Scientist: The most distinctive residue at this site on SarZ, a bacterial transcriptional regulator, is a histidine set among arginines and lysines. Here are the sequences, with the target possibly being one domain of the protein.

Target, SarZ: MAKTELKILIGLHRAVNYIDRQSTKIFSEYNLTMGQFAVLEALYHKGDMTIGQVQEKILSSSGTIPLIINNLEKRGYLIRKADSKDKRRCILHITAQGQELIGQVYPRNEARIIELMTHWTDEEKEQLAILLKKFGDEMNGEKD

Starting binder, 64 residues: MTLEELQDELDEVLDDLEDAIDNDASDEDIEEALARVYSVLFKIRIAIFSGGNERDAEDFFRRQ

Predicted structure:
């Protein structure tokens, strides 16, 4: 068993867990879960989407996205519209109230993520990003 | 379990896996430790998308 590869795996999960814990603290101040934030952020940056498109964007294998959408709709942060091409589908649209919420939460979360990485030089962050991108090259089937 | 409690558990099972590696545990012990990591990761994903309430997520999946 390759000890170095397992330690890299451990390190990646620790880092993501630490970052997510920090973001969740910010989201909770706005009565948002991480999943609710993810749905609203996707609509805010990408515009109107079907439920299937949101699931694909968030890379969720869970069937709980409809529950999140129902909650956000009840709170007035998004609405459902009928899909003109397939009336069995609905299009999700972020409301002005939802846009205002994300406009407050997103910059705070972004600033916290940046703050977490101030121990590293710009060169170290650039090199780490390059190394992590190599996972994407294999997954995308691009030239090694 | 809450998302915070699951995140605490993830750190613990990752520590256990690292300890097993550092102590040259058997392949079976390492596999078992890794399985515990994946179990907690699965629960975390459920908690993230259930609105933060693991009980509601468990009830939802039980009905699926």

The histidine is H13 on the target. What does the starting binder do around it?

Colleague: Its first helix lies along that surface. The binder's D8 and D11 form salt bridges with the target's R21, D15 and E18 with R14, and D22 with K7. Between them, L14 covers I10, H13 and R14, while L17 rests on I10. The second helix brings I48 to M34 and F49 to a pocket that includes I65 and I68. Keep in mind that every verdict on binding here is read from predicted structures; nothing has been measured.

Scientist: Tell me if L17N + G51A + G52A compromises binding. L17 is in helix 1, and the glycines are in the loop after helix 2.

Colleague: Yes, badly, by prediction, so the start stays the best design so far. L17 had rested on the target's I10, and the glycines only grazed T33, with G51 also near Q36. The model finds no settled placement for the variant, so its new contacts can't be read. Polar asparagine probably suits I10 poorly, but the three swaps can't be separated.

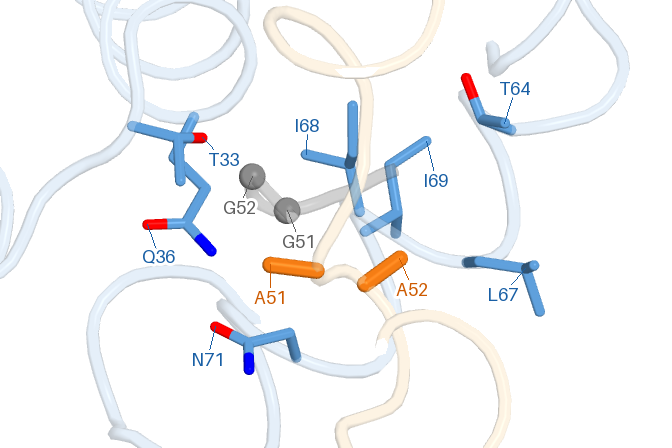
Close-up of G51A + G52A, with the old side chains gray, the new ones orange and target residues, including T33 and Q36, blue. Throughout, dashed lines are the polar contacts of just the one model drawn; the text goes by what most predictions agree on, which may be fewer bonds.

Scientist: If you have time, could you check whether L14E + I21L gives the target a stronger partner than the best design so far? Both sit in helix 1.

Colleague: No, a weaker one is predicted, and the start is kept. E14 still touches I10 and H13 and gains a hydrogen bond to H13, but loses R14. L21 keeps L6 and loses K3. A charged side chain is probably a poorer match for the greasy I10, though the trial doesn't say which swap costs more.

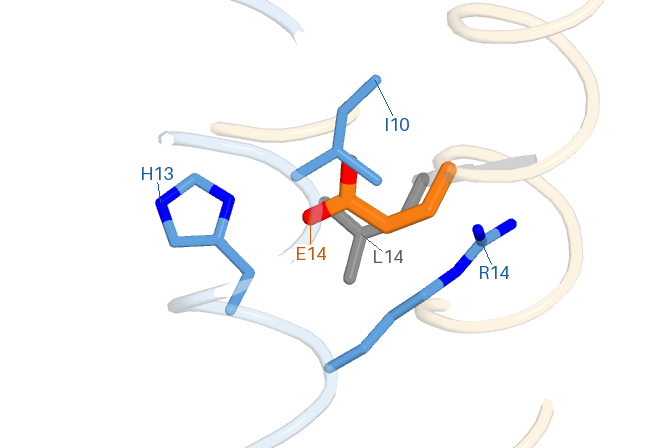
Close-up of L14E, with the target's I10, H13 and R14.

Scientist: Does the E32A + L41A variant still hold onto the target as well as before? Both positions are in helix 2.

Colleague: Yes, and even better, according to the model, so both swaps carry forward. E32 had no steady contact, and A32 has none either. L41 had leaned on H13, and A41 only grazes it. I48 also loses its backbone hydrogen bond with G35. The contacts shrink while the ranking rises, so they don't explain the gain.

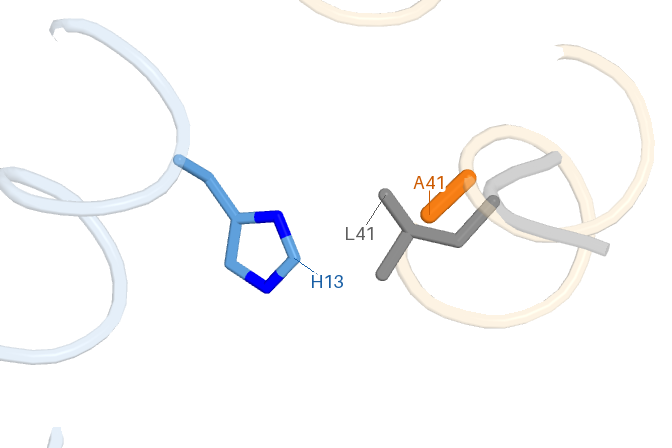
Close-up of L41A, with the target's H13.

Scientist: Tell me if D11S + L14K + L34Y compromises binding. The first two are in helix 1, the third in helix 2.

Colleague: Yes, severely, by prediction, and the best design so far is unchanged. D11 had a hydrogen bond to N17 and a salt bridge with R21; L14 covered I10, H13 and R14; L34 only brushed L6 and L9. The variant has no reliable placement. K14 would put a positive charge beside the target's R14, a likely problem, but D11S and L34Y may matter as well.

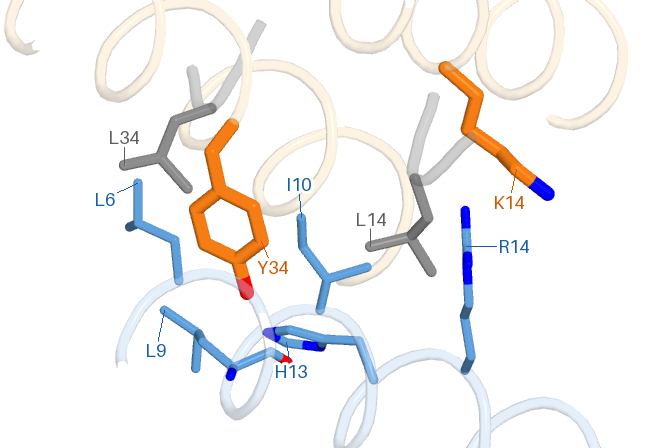
Close-up of L34Y + L14K, with target residues including L6, L9, I10, H13 and R14.

Scientist: Does I44T + I48V give the target a stronger partner than the best design so far? Both are in helix 2.

Colleague: Yes, a stronger partner is predicted, and both swaps are kept. Residue 44 grazes N17 before and after. I48 had rested on M34; V48 does too, and also reaches D20. Elsewhere, L3 now meets T24, R45 forms a salt bridge with D20, and F49 gains a backbone hydrogen bond to T33. The smaller valine may let the helix settle better, but the trial doesn't isolate it.

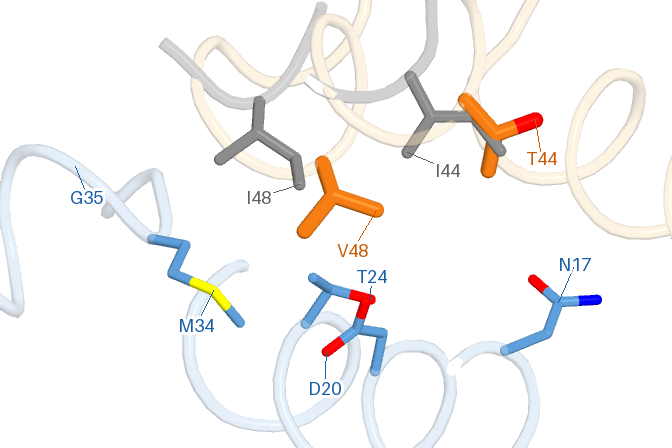
Close-up of I48V + I44T, with target residues including N17, D20 and M34.

Scientist: Does the Q7R + A41K + V48I variant still hold onto the target as well as before? Q7 is in helix 1, the others in helix 2.

Colleague: No, it is predicted to hold on far less well, so V48 and A41 stay. Q7 had touched N17 and R21 and made backbone hydrogen bonds to both. A41 grazed H13, and V48 met D20 and M34. None of these can be read in the variant, whose placement is unreliable. R7 would bring positive charge towards R21, which probably hurts, but the blame can't be divided.

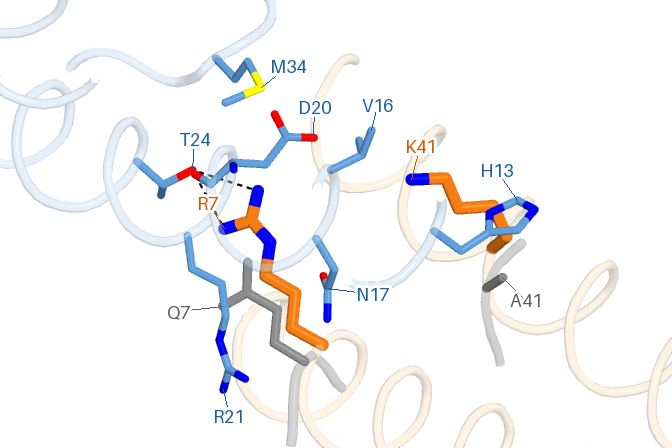
Close-up of Q7R + A41K, with target residues including H13, N17 and R21.

Scientist: Tell me if L14Q + D22Y + R63Y compromises binding. The first two are in helix 1, and R63 is near the end of helix 3.

Colleague: Yes, heavily, by prediction, and nothing is carried forward. Q14 keeps all three of L14's contacts and adds a hydrogen bond to N17. Y22 lies against K7, where D22 had a salt bridge. Y63 loses R63's contact with the target's G63, including a hydrogen bond to its backbone. Tyrosine can't replace aspartate's negative charge beside a lysine, which may be part of the cost.

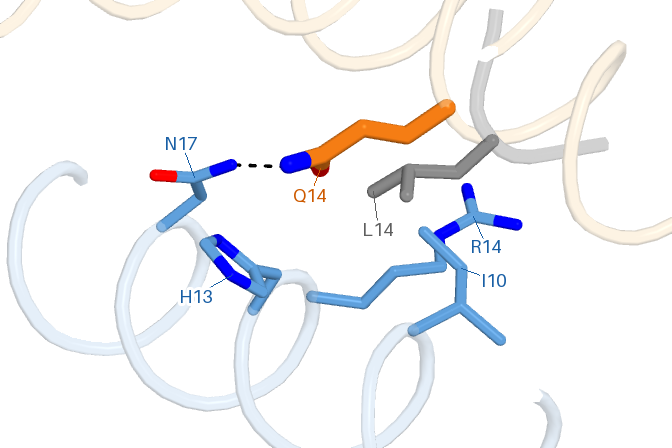
Close-up of L14Q, with the target's I10, H13, R14 and N17.

Scientist: Does D11H + A41Q give the target a stronger partner than the best design so far? D11 is in helix 1, A41 in helix 2.

Colleague: No, a much weaker one is predicted, so the best design so far stands. H11 merely brushes N17, losing D11's hydrogen bond there and its salt bridge with R21. Q41 rests on H13 where A41 only grazed it, yet that extra contact comes with no gain. Losing the negative charge opposite R21 is a likely reason, with A41Q's share unknown.

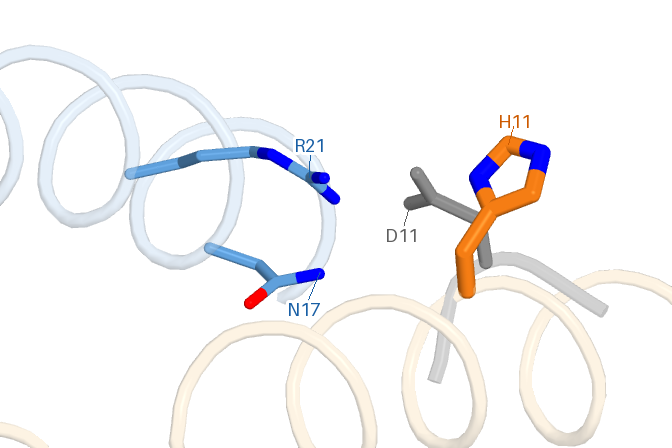
Close-up of D11H, with the target's N17 and R21.

Scientist: Does the E18W + V48Y variant still hold onto the target as well as before? E18 is in helix 1, V48 in helix 2.

Colleague: No, it holds on far less well in the predictions, and both original residues stay. W18 lies on K7 and I10 but gives up E18's salt bridge with R14. Y48 gains a good deal: a hydrogen bond to N17, others to the backbone of N17 and R21, and contact with R21 and T24. More contact doesn't mean a better ranking here. The missing charge opposite R14 may weigh more, though Y48's bulk could also cost something.

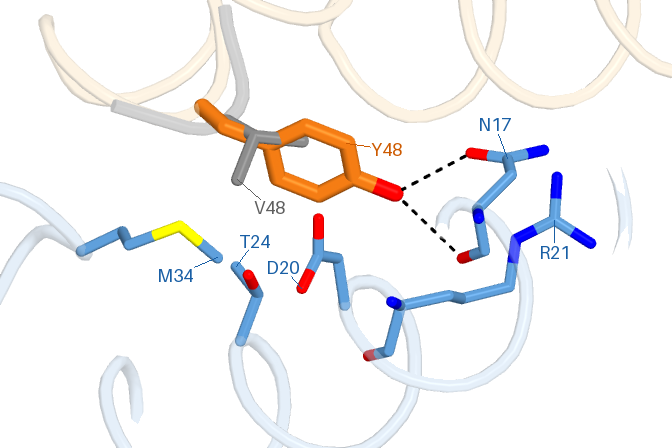
Close-up of V48Y, with target residues including N17, D20, R21 and M34.

Scientist: Tell me if L10T + D11T + A41F compromises binding. Two neighbours in helix 1 change, plus one position in helix 2.

Colleague: Yes, it is predicted to be compromised, and the best design so far is unchanged. T10 still rests on N17, as L10 did. T11 keeps the hydrogen bond to N17 but not the salt bridge with R21, since threonine has no charge. F41 covers H13 more fully than A41, again without a gain. The three effects can't be pulled apart.

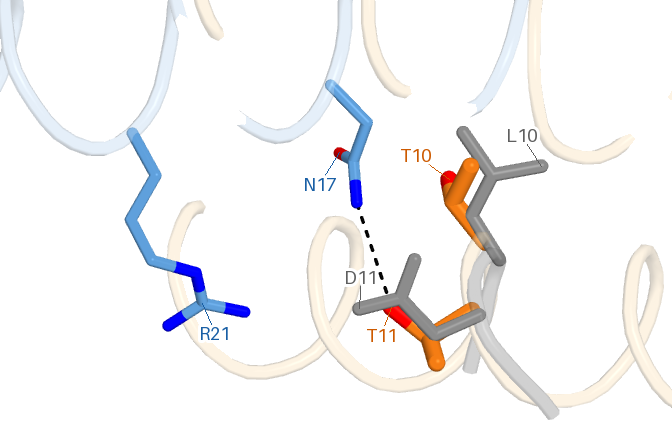
Close-up of D11T + L10T, with the target's N17 and R21.

Scientist: Does F49Q + D59M give the target a stronger partner than the best design so far? F49 is in helix 2, D59 in helix 3.

Colleague: No, an equivalent one is predicted, so the swaps aren't adopted. F49 had covered G35, L59 and I68. Q49 loses that packing, keeps the backbone hydrogen bonds to T33 and G35, and adds one from its side chain to G35's backbone. The new polar bond may offset the lost greasy contact. Position 59 has no steady contact either way.

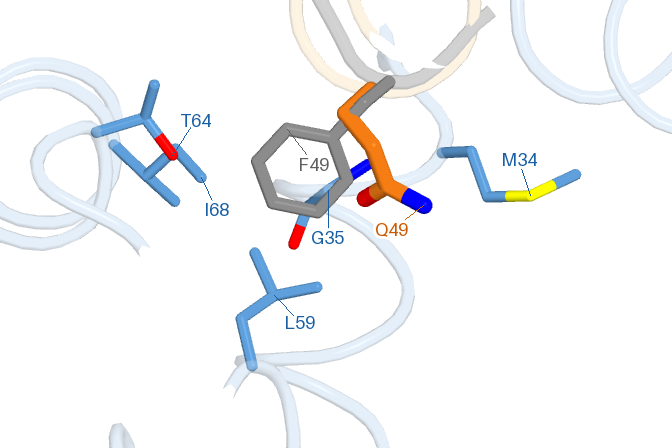
Close-up of F49Q, with target residues including M34, G35, L59 and I68.

Scientist: Does the E4D + L34F variant still hold onto the target as well as before? E4 is in helix 1, L34 in helix 2.

Colleague: No, it is expected to hold on less well, and L34 and E4 remain. D4 grazes R21 just as E4 did. F34 sits more firmly on L6 and L9 than L34, which only brushed them and M1. Meanwhile D11, itself unchanged, loses its salt bridge with R21. That loss may contribute, but the contacts don't show which swap causes it.

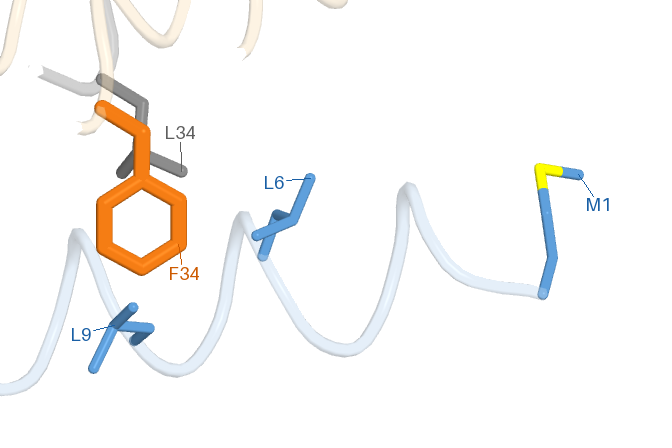
Close-up of L34F, with the target's M1, L6 and L9.

Scientist: Tell me if I21L + D59E compromises binding. I21 is in helix 1, D59 in helix 3.

Colleague: No, binding is predicted to stay intact, at about the same level, so the best design so far is kept. L21 covers K3 and L6 as I21 did, and its backbone gains a hydrogen bond to K3. E59 has no steady contact, like D59. Leucine and isoleucine are similar in size and greasiness, which probably explains the tie.

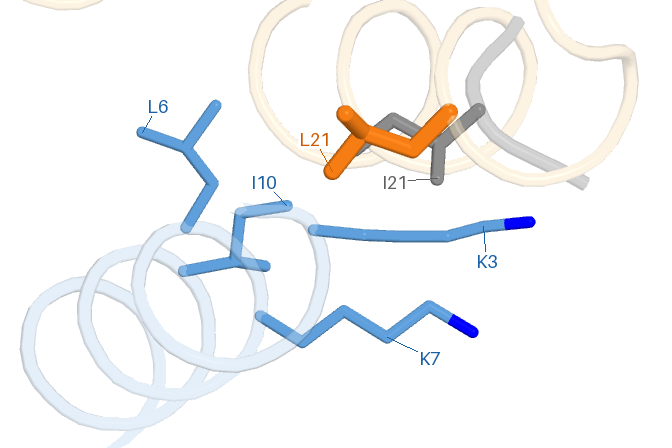
Close-up of I21L, with the target's K3, L6, K7 and I10.

Scientist: Does D8Q + L14V + F49E give the target a stronger partner than the best design so far? D8 and L14 are in helix 1, F49 in helix 2.

Colleague: No, a weaker one is predicted, and none of the swaps stays. Q8 only grazes R21, where D8 had a salt bridge. V14 keeps I10 and R14 but loses H13. E49 keeps the backbone hydrogen bonds to T33 and G35 but loses the packing. Neutral glutamine can't pair with R21's charge, one likely cost among three changes.

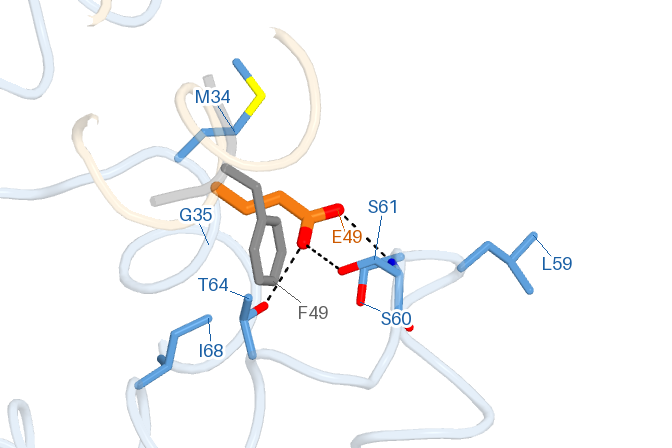
Close-up of F49E, with target residues including M34, G35, L59 and I68.

Scientist: Does the D8Y + L14E variant still hold onto the target as well as before? Both are in helix 1.

Colleague: No, far less well, by prediction, so D8 and L14 stay. Y8 has no steady contact, and D8's salt bridge with R21 is gone. E14 gains a salt bridge with R14 and keeps I10, but loses H13. Q7 also loses N17, and R45 its salt bridge with D20. The lost charge at position 8 probably matters, but L14E can't be cleared.

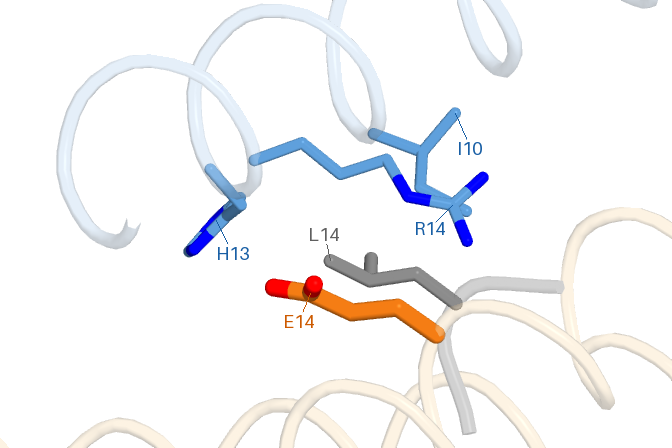
Close-up of L14E, with the target's I10, H13 and R14.

Scientist: Tell me if L3E + L14I compromises binding. Both are in helix 1, L3 near its start.

Colleague: Yes, strongly, by prediction, and the best design so far stands. E3 exchanges L3's packing against T24 for a hydrogen bond to it. I14 keeps H13 and R14 but loses I10. Isoleucine is as greasy as leucine, so polarity can't explain any cost at position 14; its different shape might. How much L3E contributes is unknown.

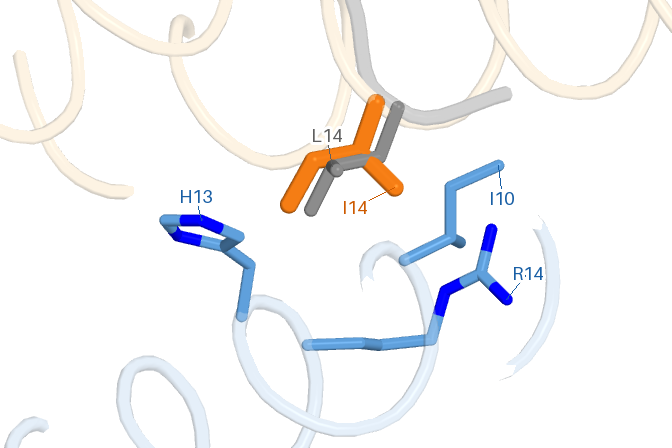
Close-up of L14I, with the target's I10, H13 and R14.

Scientist: Does L10Y + F42E + F60Y give the target a stronger partner than the best design so far? One swap falls in each helix, in order.

Colleague: Yes, a stronger partner is predicted, and all three swaps carry forward. Y10 stays on N17 and adds both packing and a hydrogen bond to H13. Position 42 has no steady contact before or after, and Y60 loses F60's contact with T64. R45 loses its salt bridge with D20, while V48 reaches T24. Tyrosine's larger, aromatic side chain plausibly suits H13, but the gain belongs to the set.

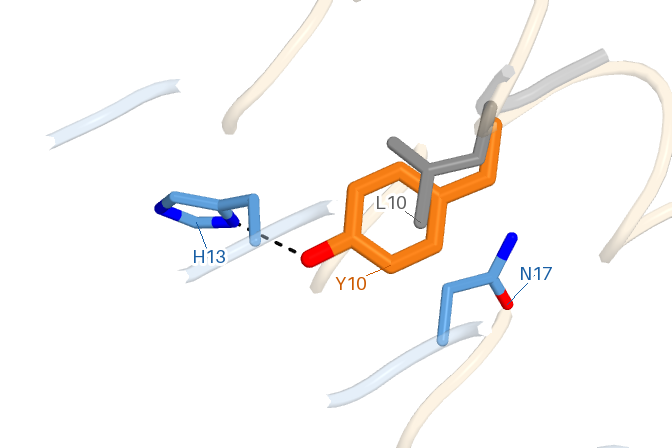
Close-up of L10Y, with the target's H13 and N17.

Scientist: Does the I21V + S50F variant still hold onto the target as well as before? I21 is in helix 1, S50 at the end of helix 2.

Colleague: Yes, just as well, the model suggests, but no better, so neither swap is adopted. V21 covers K3 and L6 like I21, and also K7. F50 rests on T64 and I68, which S50 didn't, while F49 loses I65. These gains and losses may roughly cancel.

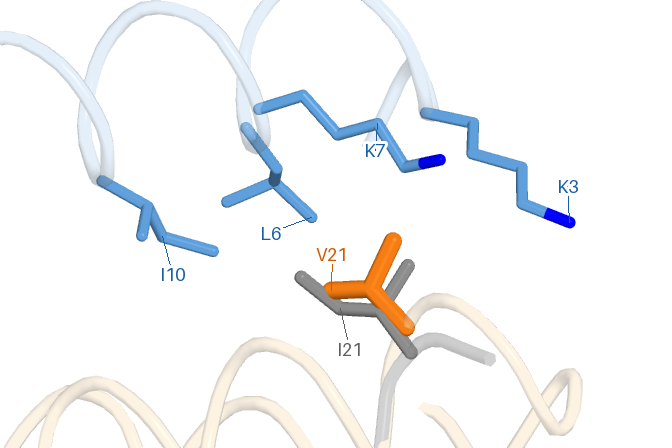
Close-up of I21V, with the target's K3, L6, K7 and I10.

Scientist: Tell me if E18V + F49L compromises binding. E18 is in helix 1, F49 in helix 2.

Colleague: Yes, it is predicted to be compromised, and both original residues stay. V18 rests on I10 but loses E18's salt bridge with R14. L49 keeps the backbone hydrogen bonds to T33 and G35, but not F49's packing on G35, I58, S60, I65 and I68. Valine has no charge to offer R14, a probable part of the cost.

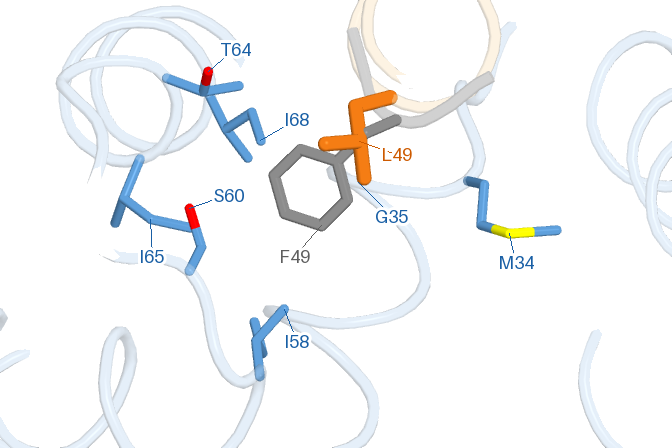
Close-up of F49L, with target residues including G35, I58, I65 and I68.

Scientist: Which design is the overall best, then?

Colleague: The one carrying E32A + L41A + I44T + I48V + L10Y + F42E + F60Y. It is predicted to be a far better binder than the start.

Final design: MTLEELQDEYDEVLDDLEDAIDNDASDEDIEAALARVYSVAEKTRIAVFSGGNERDAEDYFRRQ

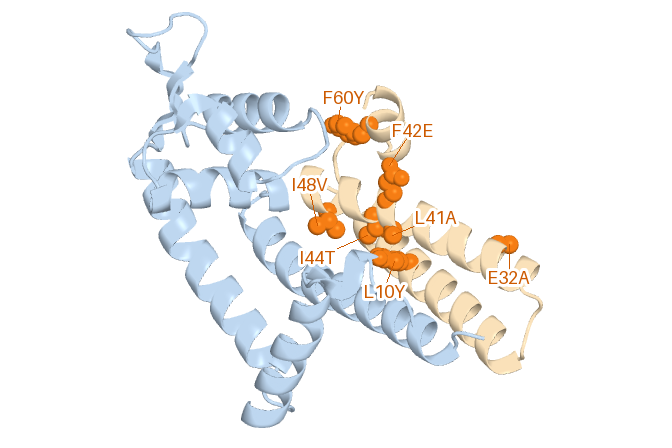
The whole final complex, with the target pale blue, the binder pale orange and the side chains that differ from the start as orange spheres.

Scientist: So what does this target want from a binder?

Colleague: The predictions favor a first helix with acids facing the target's basic residues: D8 and D11 for R21, E18 for R14, D22 for K7. Every replacement tried at those four ranked lower, though always alongside other swaps. D15 and D24 make similar salt bridges, to R14 and K3, but were never varied.

Between the acids, they favor leucine at 14, over I10, H13 and R14. Glutamate, lysine, glutamine, valine and isoleucine all appeared in losing sets. Leucine at 17 looks worth keeping on I10, on the evidence of one combined trial. Position 21 is more forgiving: leucine and valine each appeared in a tie. Tyrosine at 10 is favored for reaching H13, with its share of the gain unproven.

On the second helix, they favor small alanine at 41 and valine at 48. Larger side chains there came with losses, even when they touched more of the target. Phenylalanine at 49 fills the pocket by I65 and I68; glutamine tied, while glutamate and leucine were in losing sets.

What to avoid, then, is giving up an acid opposite R14, R21 or K7, bringing positive charge towards them, or adding bulk at 41 or 48 just to gain contact. Since nearly every trial mixed swaps, these are leanings to test one at a time.